The target is a type II toxin-antitoxin system RelE/ParE family toxin from Lactobacillus.

Target sequence, possibly one domain of the protein: MQKYIIKVTPNVTIALKEIYQSILKVSQSHQTAQNYIKDLEQTMQALNYFPERYRKTPSGKYRRVNFKKYAIFYFIENDTVHIIDVILASSSTVFKY

Starting nanobody (VHH), numbered sequentially along the chain: QVQLVESGGGLVQAGDSLTLSCAASGRTFSDDGMGWFRQHPGKEREFVASINWLGSSTYYADSVKGRFTISRDDVKNMVYLQMNSLKPEDTAVYYCAANELGFPYIHEENYDYWGQGTQVTVSS

This is the structural model for those sequences.
């Protein structure tokens, strides 16, 4: 069974902190926001197995997996999955991928 | 000067518990992802446990799930590994590591800072 190395970018780190604060604000619960980030990071880690299972983006350069209302963009290079962005699936920013 | 210093290793018997500590200095590690790795005699270093910047996400190697617990105390700038139900196959040098991106990485290549290691020996 082939497993991939997962790498994130500083952009992803920033996004996760912003998502945490957004969920905390709406839910008024640290536990809810922490669990949200936990599940989102688990979705990212799960890309270590068969990351090709998700379709390429229209540009052909990236792949996308969704977690709730967020889109996670990544590409595969050798034995590494590079997770480069996490944005709202409804955002116009998704079109740059 | 950034340092990670492991402590708490030693010689114990199978079935015992042991707590490893990782003291960080030279910078605040509260935004970092932290991990524990171990190296058995004559083998490559392997992943044991990791924890994200928030303390909410933890990962464990299959061989330690249910027995080991990673935790962090950002006020003290400390990371811990609680090891229960120790087995002879847990005998290894244990290393603490940190990455600046806050992600609970499971591969050693993703970690930026490393401690010198502490020996844990579990006799049968």
């Amino acid at each position: 069974m082939q497993k991939y190395i997962i790498k994130v970018t500083p952009n992803v780190t920033i996004a996760l902190k912003e998502i945490y604060q957004s969920i905390l604000k709406v839910s008024q619960s640290h536990q809810t926001a922490q669990n949200y980030i936990k599940d989102l990071e688990q979705t990212m880690q799960a890309l270590n197995y068969f990351p090709e299972r998700y379709r390429k983006t229209p540009s052909g350069k990236y792949r996308r997996v969704n977690f709730k209302k967020y889109a996670i963009f990544y590409f595969i290079e050798n034995d590494t999955v590079h997770i480069i962005d996490v944005i709202l699936a409804s955002s116009s920013t998704v079109f740059k991928y | 000067q950034v340092q990670l210093v492991e402590s708490g290793g030693g010689l114990v018997q199978a079935g015992d518990s042991l707590t490893l500590s990782c003291a960080a200095s030279g910078r605040t590690f509260s935004d970092d992802g932290m991990g524990w790795f171990r190296q058995h005699p004559g083998k490559e270093r392997e992943f044991v446990a990791s924890i994200n910047w928030l303390g909410s996400s933890t990962y464990y190697a299959d061989s330690v799930k249910g027995r080991f617990t990673i935790s962090r105390d950002d006020v003290k700038n400390m990371v811990y590994l609680q090891m229960n139900s120790l087995k002879p196959e847990d005998t290894a040098v244990y290393y603490c590591a940190a990455n600046e991106l806050g992600f609970p990485y499971i591969h050693e290549e993703n970690y930026d800072y490393w401690g010198q290691g502490t020996q844990v020996t579990v006799s049968s």

All structures and effects on binding described here are computed rather than measured, and only experiments could confirm them.

Trial 1 introduces L54I+S57Q into CDR2 of the binder, and predicted affinity falls sharply. In the parent, here the starting design, Leu54 lies against target Tyr20, Gln34 and Ile37, while Ser57 hydrogen-bonds to target Glu41. The variant cannot be placed reliably on the target, so its contacts are unknown. Isoleucine branches closer to the backbone than leucine, and glutamine is much longer than serine; either could disturb the fit.

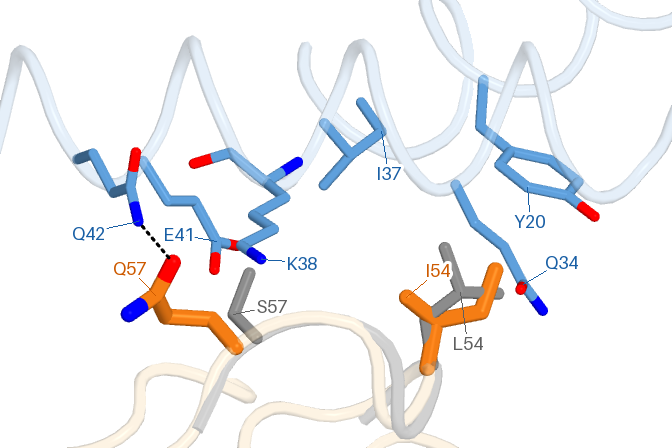
L54I+S57Q is shown near target Tyr20, Gln34, Ile37 and Glu41, with old side chains in gray, new ones in orange and target residues in blue. Here and below, any dashes link polar atoms that lie close in one sampled model; the text goes by what most predictions agree on, which may be fewer bonds.

In trial 2, N52H+S56Q is predicted to be strongly deleterious. The parent's Asn52 rests against target Glu41 and hydrogen-bonds to it, and Ser56 contacts target Gln34. Both replacements add bulk to CDR2 and may crowd this target helix, but without a trustworthy model of the complex that remains conjecture.

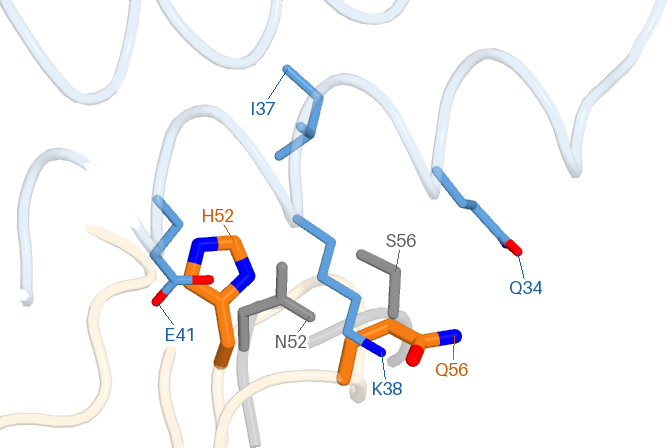
N52H+S56Q is shown with target Gln34, Ile37, Lys38 and Glu41.

Trial 3 tests S56D+F103L, which is far inferior by the score. In the parent, Phe103 of CDR3 sits among target Ile6, Val8, Glu41, Met44 and Gln45, spanning a strand and a helix. Leucine offers a smaller, nonaromatic surface there, while aspartate brings a charge to the binder position facing target Gln34. No dependable binding mode emerges, and the two effects cannot be separated.

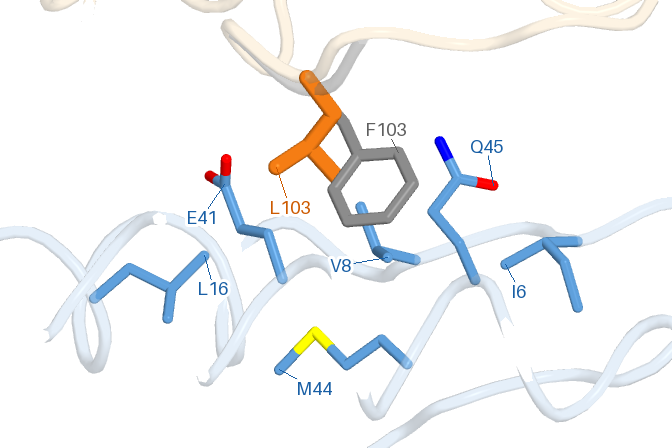
F103L is shown near target Ile6, Val8 and Met44, with the variant superimposed on the parent's pose.

With L101H+F103A in trial 4, predicted affinity is again much lower. The parent's Leu101 covers target Val8 and Pro10, and its backbone hydrogen-bonds to target Thr13. Histidine makes this position more polar, and alanine removes the whole ring of binder Phe103. The variant's placement is uncertain, plausibly because CDR3 has lost so much hydrophobic surface.

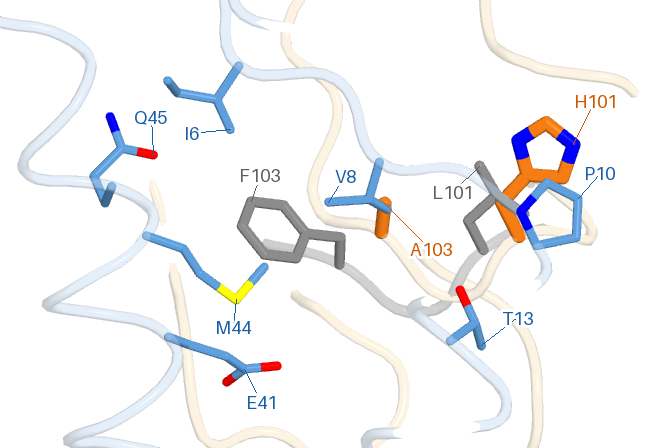
L101H+F103A is shown with target Ile6, Val8, Pro10, Thr13 and Met44.

Trial 5 makes the single CDR3 replacement I106R, and the predicted effect is positive. Binder Ile106 only grazes target Gln45 and Asn48, and Arg106 retains just a faint contact with Gln45. A charged side chain may suit this peripheral position better than a hydrophobic one, although the contacts do not explain the gain. This variant becomes the parent.

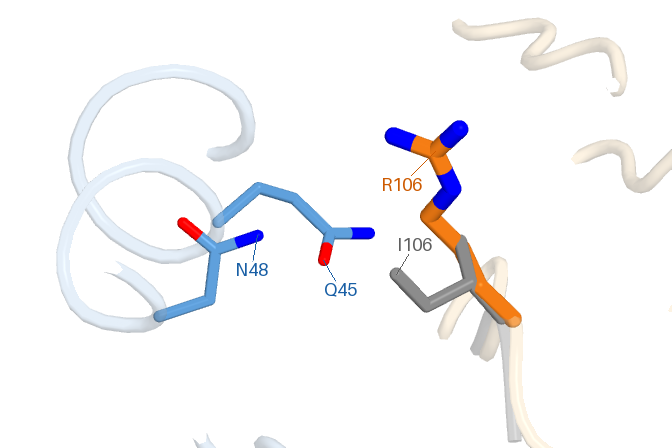
I106R is shown beside target Gln45 and Asn48.

In trial 6, F103M lowers predicted affinity substantially. Where the parent's Phe103 reaches target Ile6, Val8, Met44 and Gln45, Met103 touches only Val8. The neighboring binder Pro104 also loses its backbone hydrogen bond to target Gln45. Methionine is hydrophobic but slender and flexible, and it apparently cannot fill the site as the phenyl ring does.

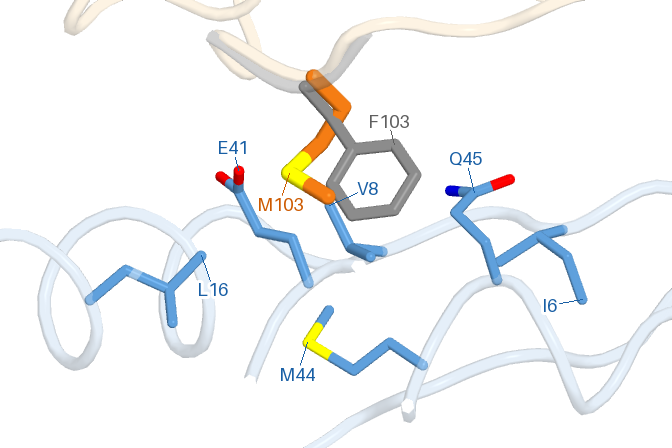
F103M is shown among target Ile6, Val8, Met44 and Gln45.

Trial 7 examines F103L alone, and its predicted effect is strongly negative. The parent's ring contacts with target Ile6, Val8, Met44 and Gln45 give way to a complex that cannot be modelled with confidence. This replacement could therefore account for the loss in trial 3 without any contribution from S56D. As with methionine, hydrophobicity alone seems insufficient.

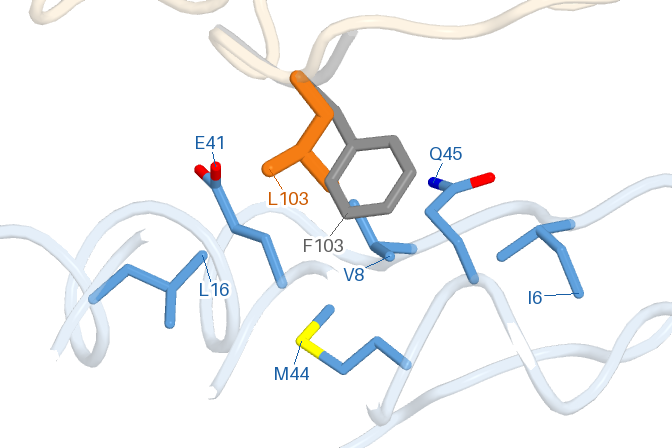
F103L is shown with target Ile6, Val8, Leu16 and Met44.

In trial 8, N52D+H107D is predicted to be beneficial. Binder Asp52 still lies against target Glu41, but the asparagine's hydrogen bond is replaced by a close approach of like charges, which is normally unfavorable. In CDR3, Asp107 keeps the histidine's contact with target Ile5, and binder Asn110 gains a hydrogen bond to target Lys7. That bond may offset the repulsion, but neither replacement can be credited individually. Both are carried forward alongside I106R.

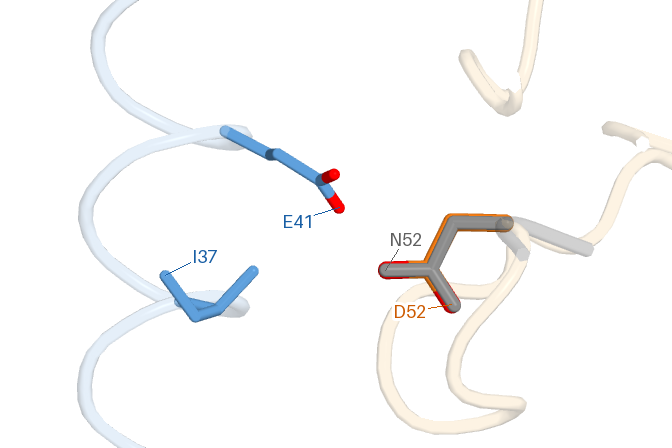
N52D is shown next to target Ile37 and Glu41.

Trial 9 combines W53F+D107P, and predicted affinity drops steeply. The parent's Trp53 in CDR2 lies against target Lys17 and Tyr20, whereas the smaller Phe53 contacts Leu16 and Lys17. Binder Leu54 exchanges its packing against target Gln34 for a backbone hydrogen bond. Pro107 still touches target Ile5, but the hydrogen bonds from binder Pro104 to target Gln45 and from binder Asn110 to target Lys7 disappear. Reduced aromatic coverage, a CDR3 constrained by proline, or both could be responsible.

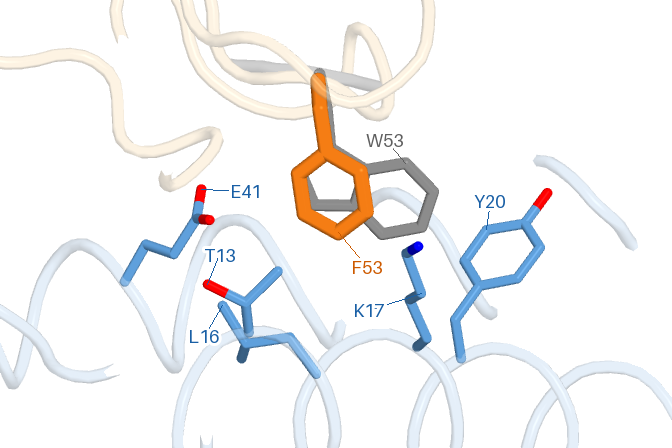
W53F is shown with target Leu16, Lys17 and Tyr20.

L54I+S56L, in trial 10, is markedly inferior by the score. Binder Ile54 keeps the leucine's contacts with target Tyr20, Gln34 and Ile37, and Leu56 touches target Gln34 as the serine does. The contacts thus offer no explanation for the loss. Touching the same residues need not mean fitting them equally well.

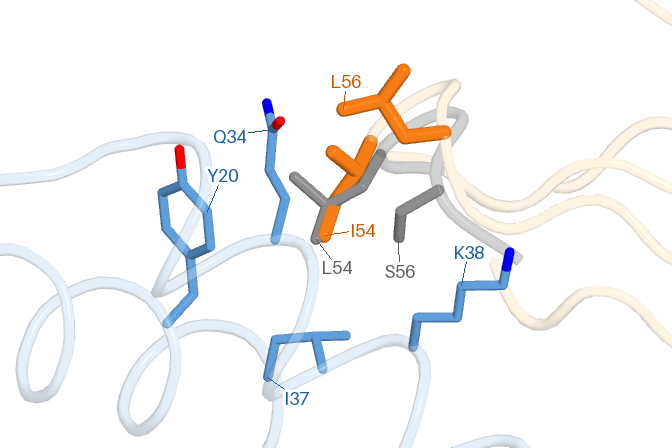
L54I+S56L is shown near target Tyr20, Gln34, Ile37 and Lys38.

Trial 11 tests L54V alone, and predicted affinity is lower. Binder Val54 still meets target Tyr20 but no longer packs against Gln34 or Ile37, forming a backbone hydrogen bond to Gln34 instead. Binder Trp53 picks up target Leu16 and Ile37, and the backbone of Asp31 in CDR1 gains a hydrogen bond to target Lys17. These additions evidently do not compensate, suggesting that leucine's reach and shape matter here.

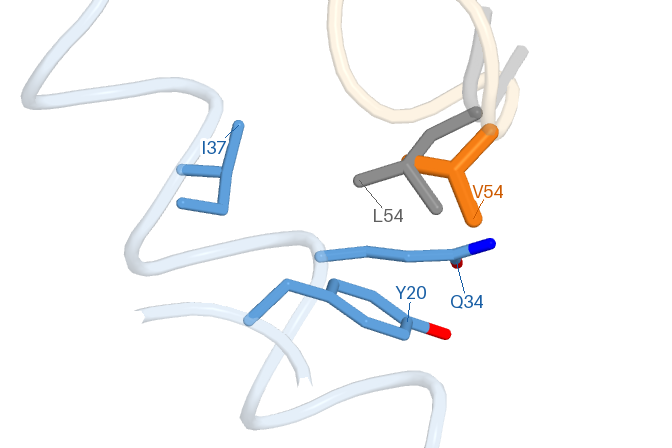
L54V is shown against target Tyr20, Gln34 and Ile37.

With S57T+E109G in trial 12, predicted affinity rises. Threonine retains a hydroxyl group, and binder Thr57 preserves the serine's hydrogen bond to target Glu41. In CDR3, Glu109 only brushes target Ile5, and Gly109 makes no persistent contact. Binder Phe103 and Pro104 both lose their interactions with target Gln45, so the contacts do not account for the improvement. The added methyl group or the more flexible loop might contribute, and both replacements enter the parent.

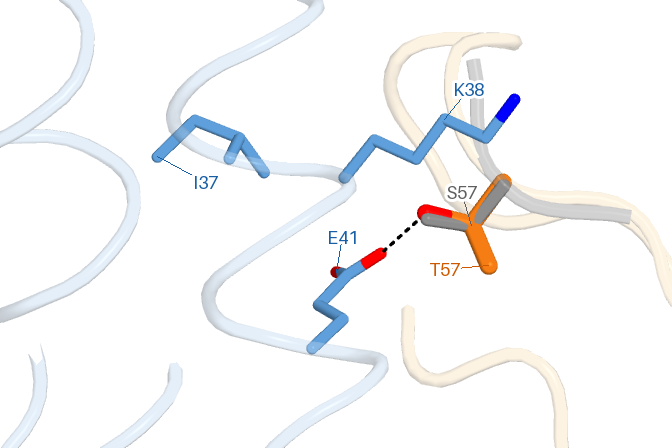
S57T is shown with target Ile37, Lys38 and Glu41.

Trial 13 introduces L54I+Y105R, which is predicted to be highly deleterious. The parent's Tyr105 in CDR3 lies along target Ile6 and Lys7 and hydrogen-bonds to the backbone of Val8. Arginine removes the ring and could bring a positive charge near target Lys7. However, the variant has no reliable docking geometry, and the accompanying change to binder Leu54 may share responsibility.

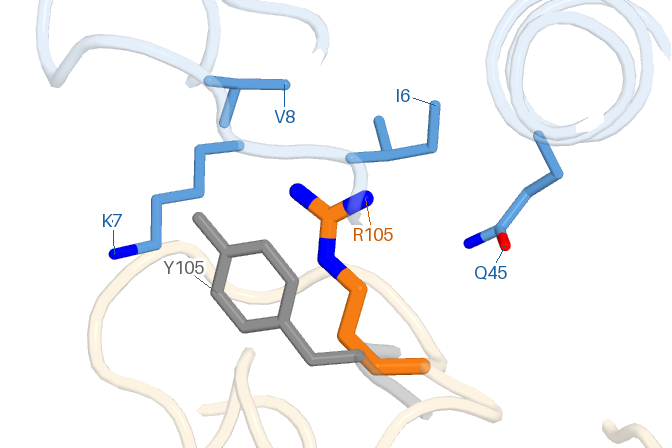
Y105R is shown beside target Ile6, Lys7 and Val8.

For L54I+F103W in trial 14, the predicted effect is negative. Binder Trp103 keeps the phenylalanine's contacts with target Ile6, Val8, Glu41 and Met44. Further along CDR3, however, Tyr105 loses contact with target Ile6, Asp107 leaves target Ile5, and Asn110 loses its hydrogen bond to the target Ile6 backbone. Binder Ile54 retains Tyr20 but trades packing against target Gln34 and Ile37 for a backbone hydrogen bond to Gln34, while binder Asp31 gains packing against target Lys17. The larger ring may push CDR3 away from the target strand, though its effect is not isolated.

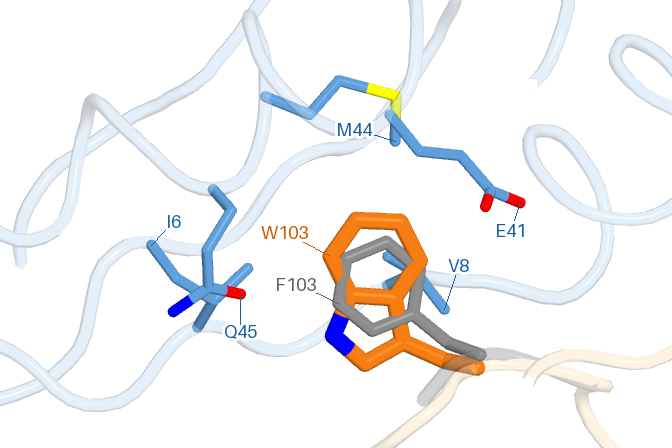
F103W is shown among target Ile6, Val8, Glu41 and Met44.

In trial 15, L54S+D107I gives a far lower predicted affinity. Serine is small and polar, a poor substitute for the parent's Leu54 against target Tyr20, Gln34 and Ile37. Isoleucine at binder position 107 might seem suited to target Ile5, but the model is too uncertain to show any new contact. The result is consistent with a preference for leucine at position 54, without excluding a cost from D107I.

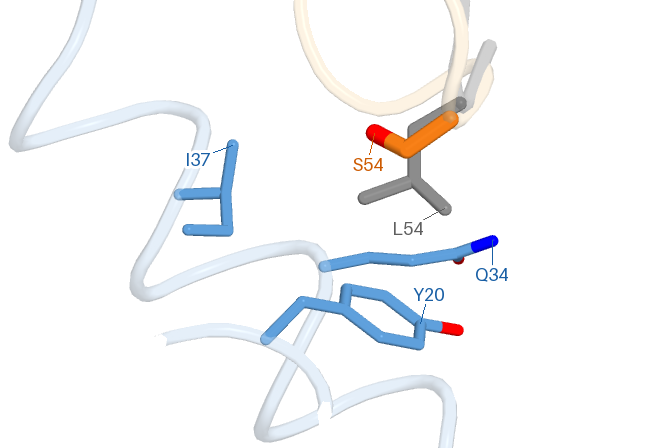
L54S is shown with target Tyr20, Gln34 and Ile37.

Trial 16 makes the single replacement T57I, and predicted affinity falls a long way. Binder Ile57 lies against target Glu41 and Gln42, and binder Phe103 regains contact with target Gln45, but the threonine's hydrogen bond to Glu41 is gone. Both side chains are beta-branched, so the likely cause is the exchange of a hydroxyl for a larger nonpolar group beside the target's carboxylate.

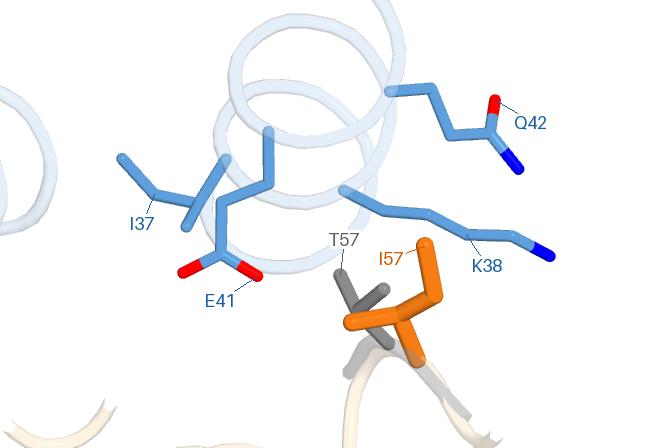
T57I is shown near target Lys38, Glu41 and Gln42.

In trial 17, Y105I is greatly inferior by the score. Isoleucine has neither the flat ring with which the parent's Tyr105 covers target Ile6 and Lys7 nor a hydroxyl to offer the target Val8 backbone. No credible arrangement of the complex is obtained. Because this replacement stands alone, it points to a specific need for tyrosine, though it does not distinguish the roles of ring and hydroxyl.

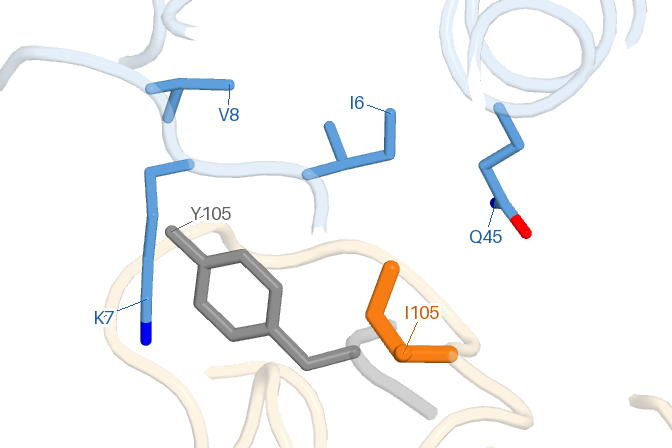
Y105I is shown with target Ile6, Lys7 and Val8.

The best design is that of trial 12, which carries N52D+S57T+I106R+H107D+E109G. Its predicted affinity is much higher than that of the starting nanobody, and its interface is modelled with confidence.

Final sequence: QVQLVESGGGLVQAGDSLTLSCAASGRTFSDDGMGWFRQHPGKEREFVASIDWLGSTTYYADSVKGRFTISRDDVKNMVYLQMNSLKPEDTAVYYCAANELGFPYRDEGNYDYWGQGTQVTVSS

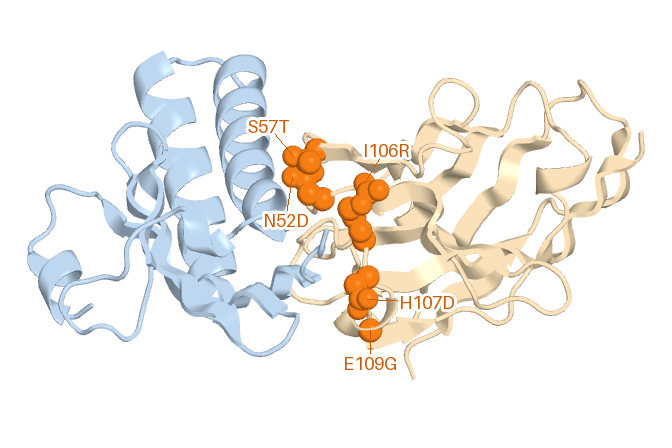
The final complex is shown with the target in pale blue, the binder in pale orange and side chains that differ from the start as orange spheres.

Against this target, the predictions favor a binder whose CDR3 engages the strand from Ile5 to Val8 while CDR2 covers the adjacent helices. In CDR3, they favor phenylalanine at position 103 against target Ile6, Val8 and Met44, and tyrosine at 105 for packing and a hydrogen bond to the target Val8 backbone. In CDR2, they favor leucine at 54 against target Tyr20, Gln34 and Ile37, and a small hydroxyl-bearing residue at 57 for target Glu41. The best design also keeps binder Trp53, Ser56 and Leu101, which are changed only in combinations, and the untested Asp31 and Asn110, which respectively form a salt bridge with target Lys17 and a hydrogen bond to the target Ile6 backbone.

The predicted gains come from variants that preserve these central contacts: arginine at peripheral binder position 106, aspartates at 52 and 107 together, and threonine at 57 with glycine at 109. The predictions disfavor nonaromatic residues at 103 or 105, shorter or beta-branched residues at 54, and a nonpolar residue at 57, even where such changes create new contacts.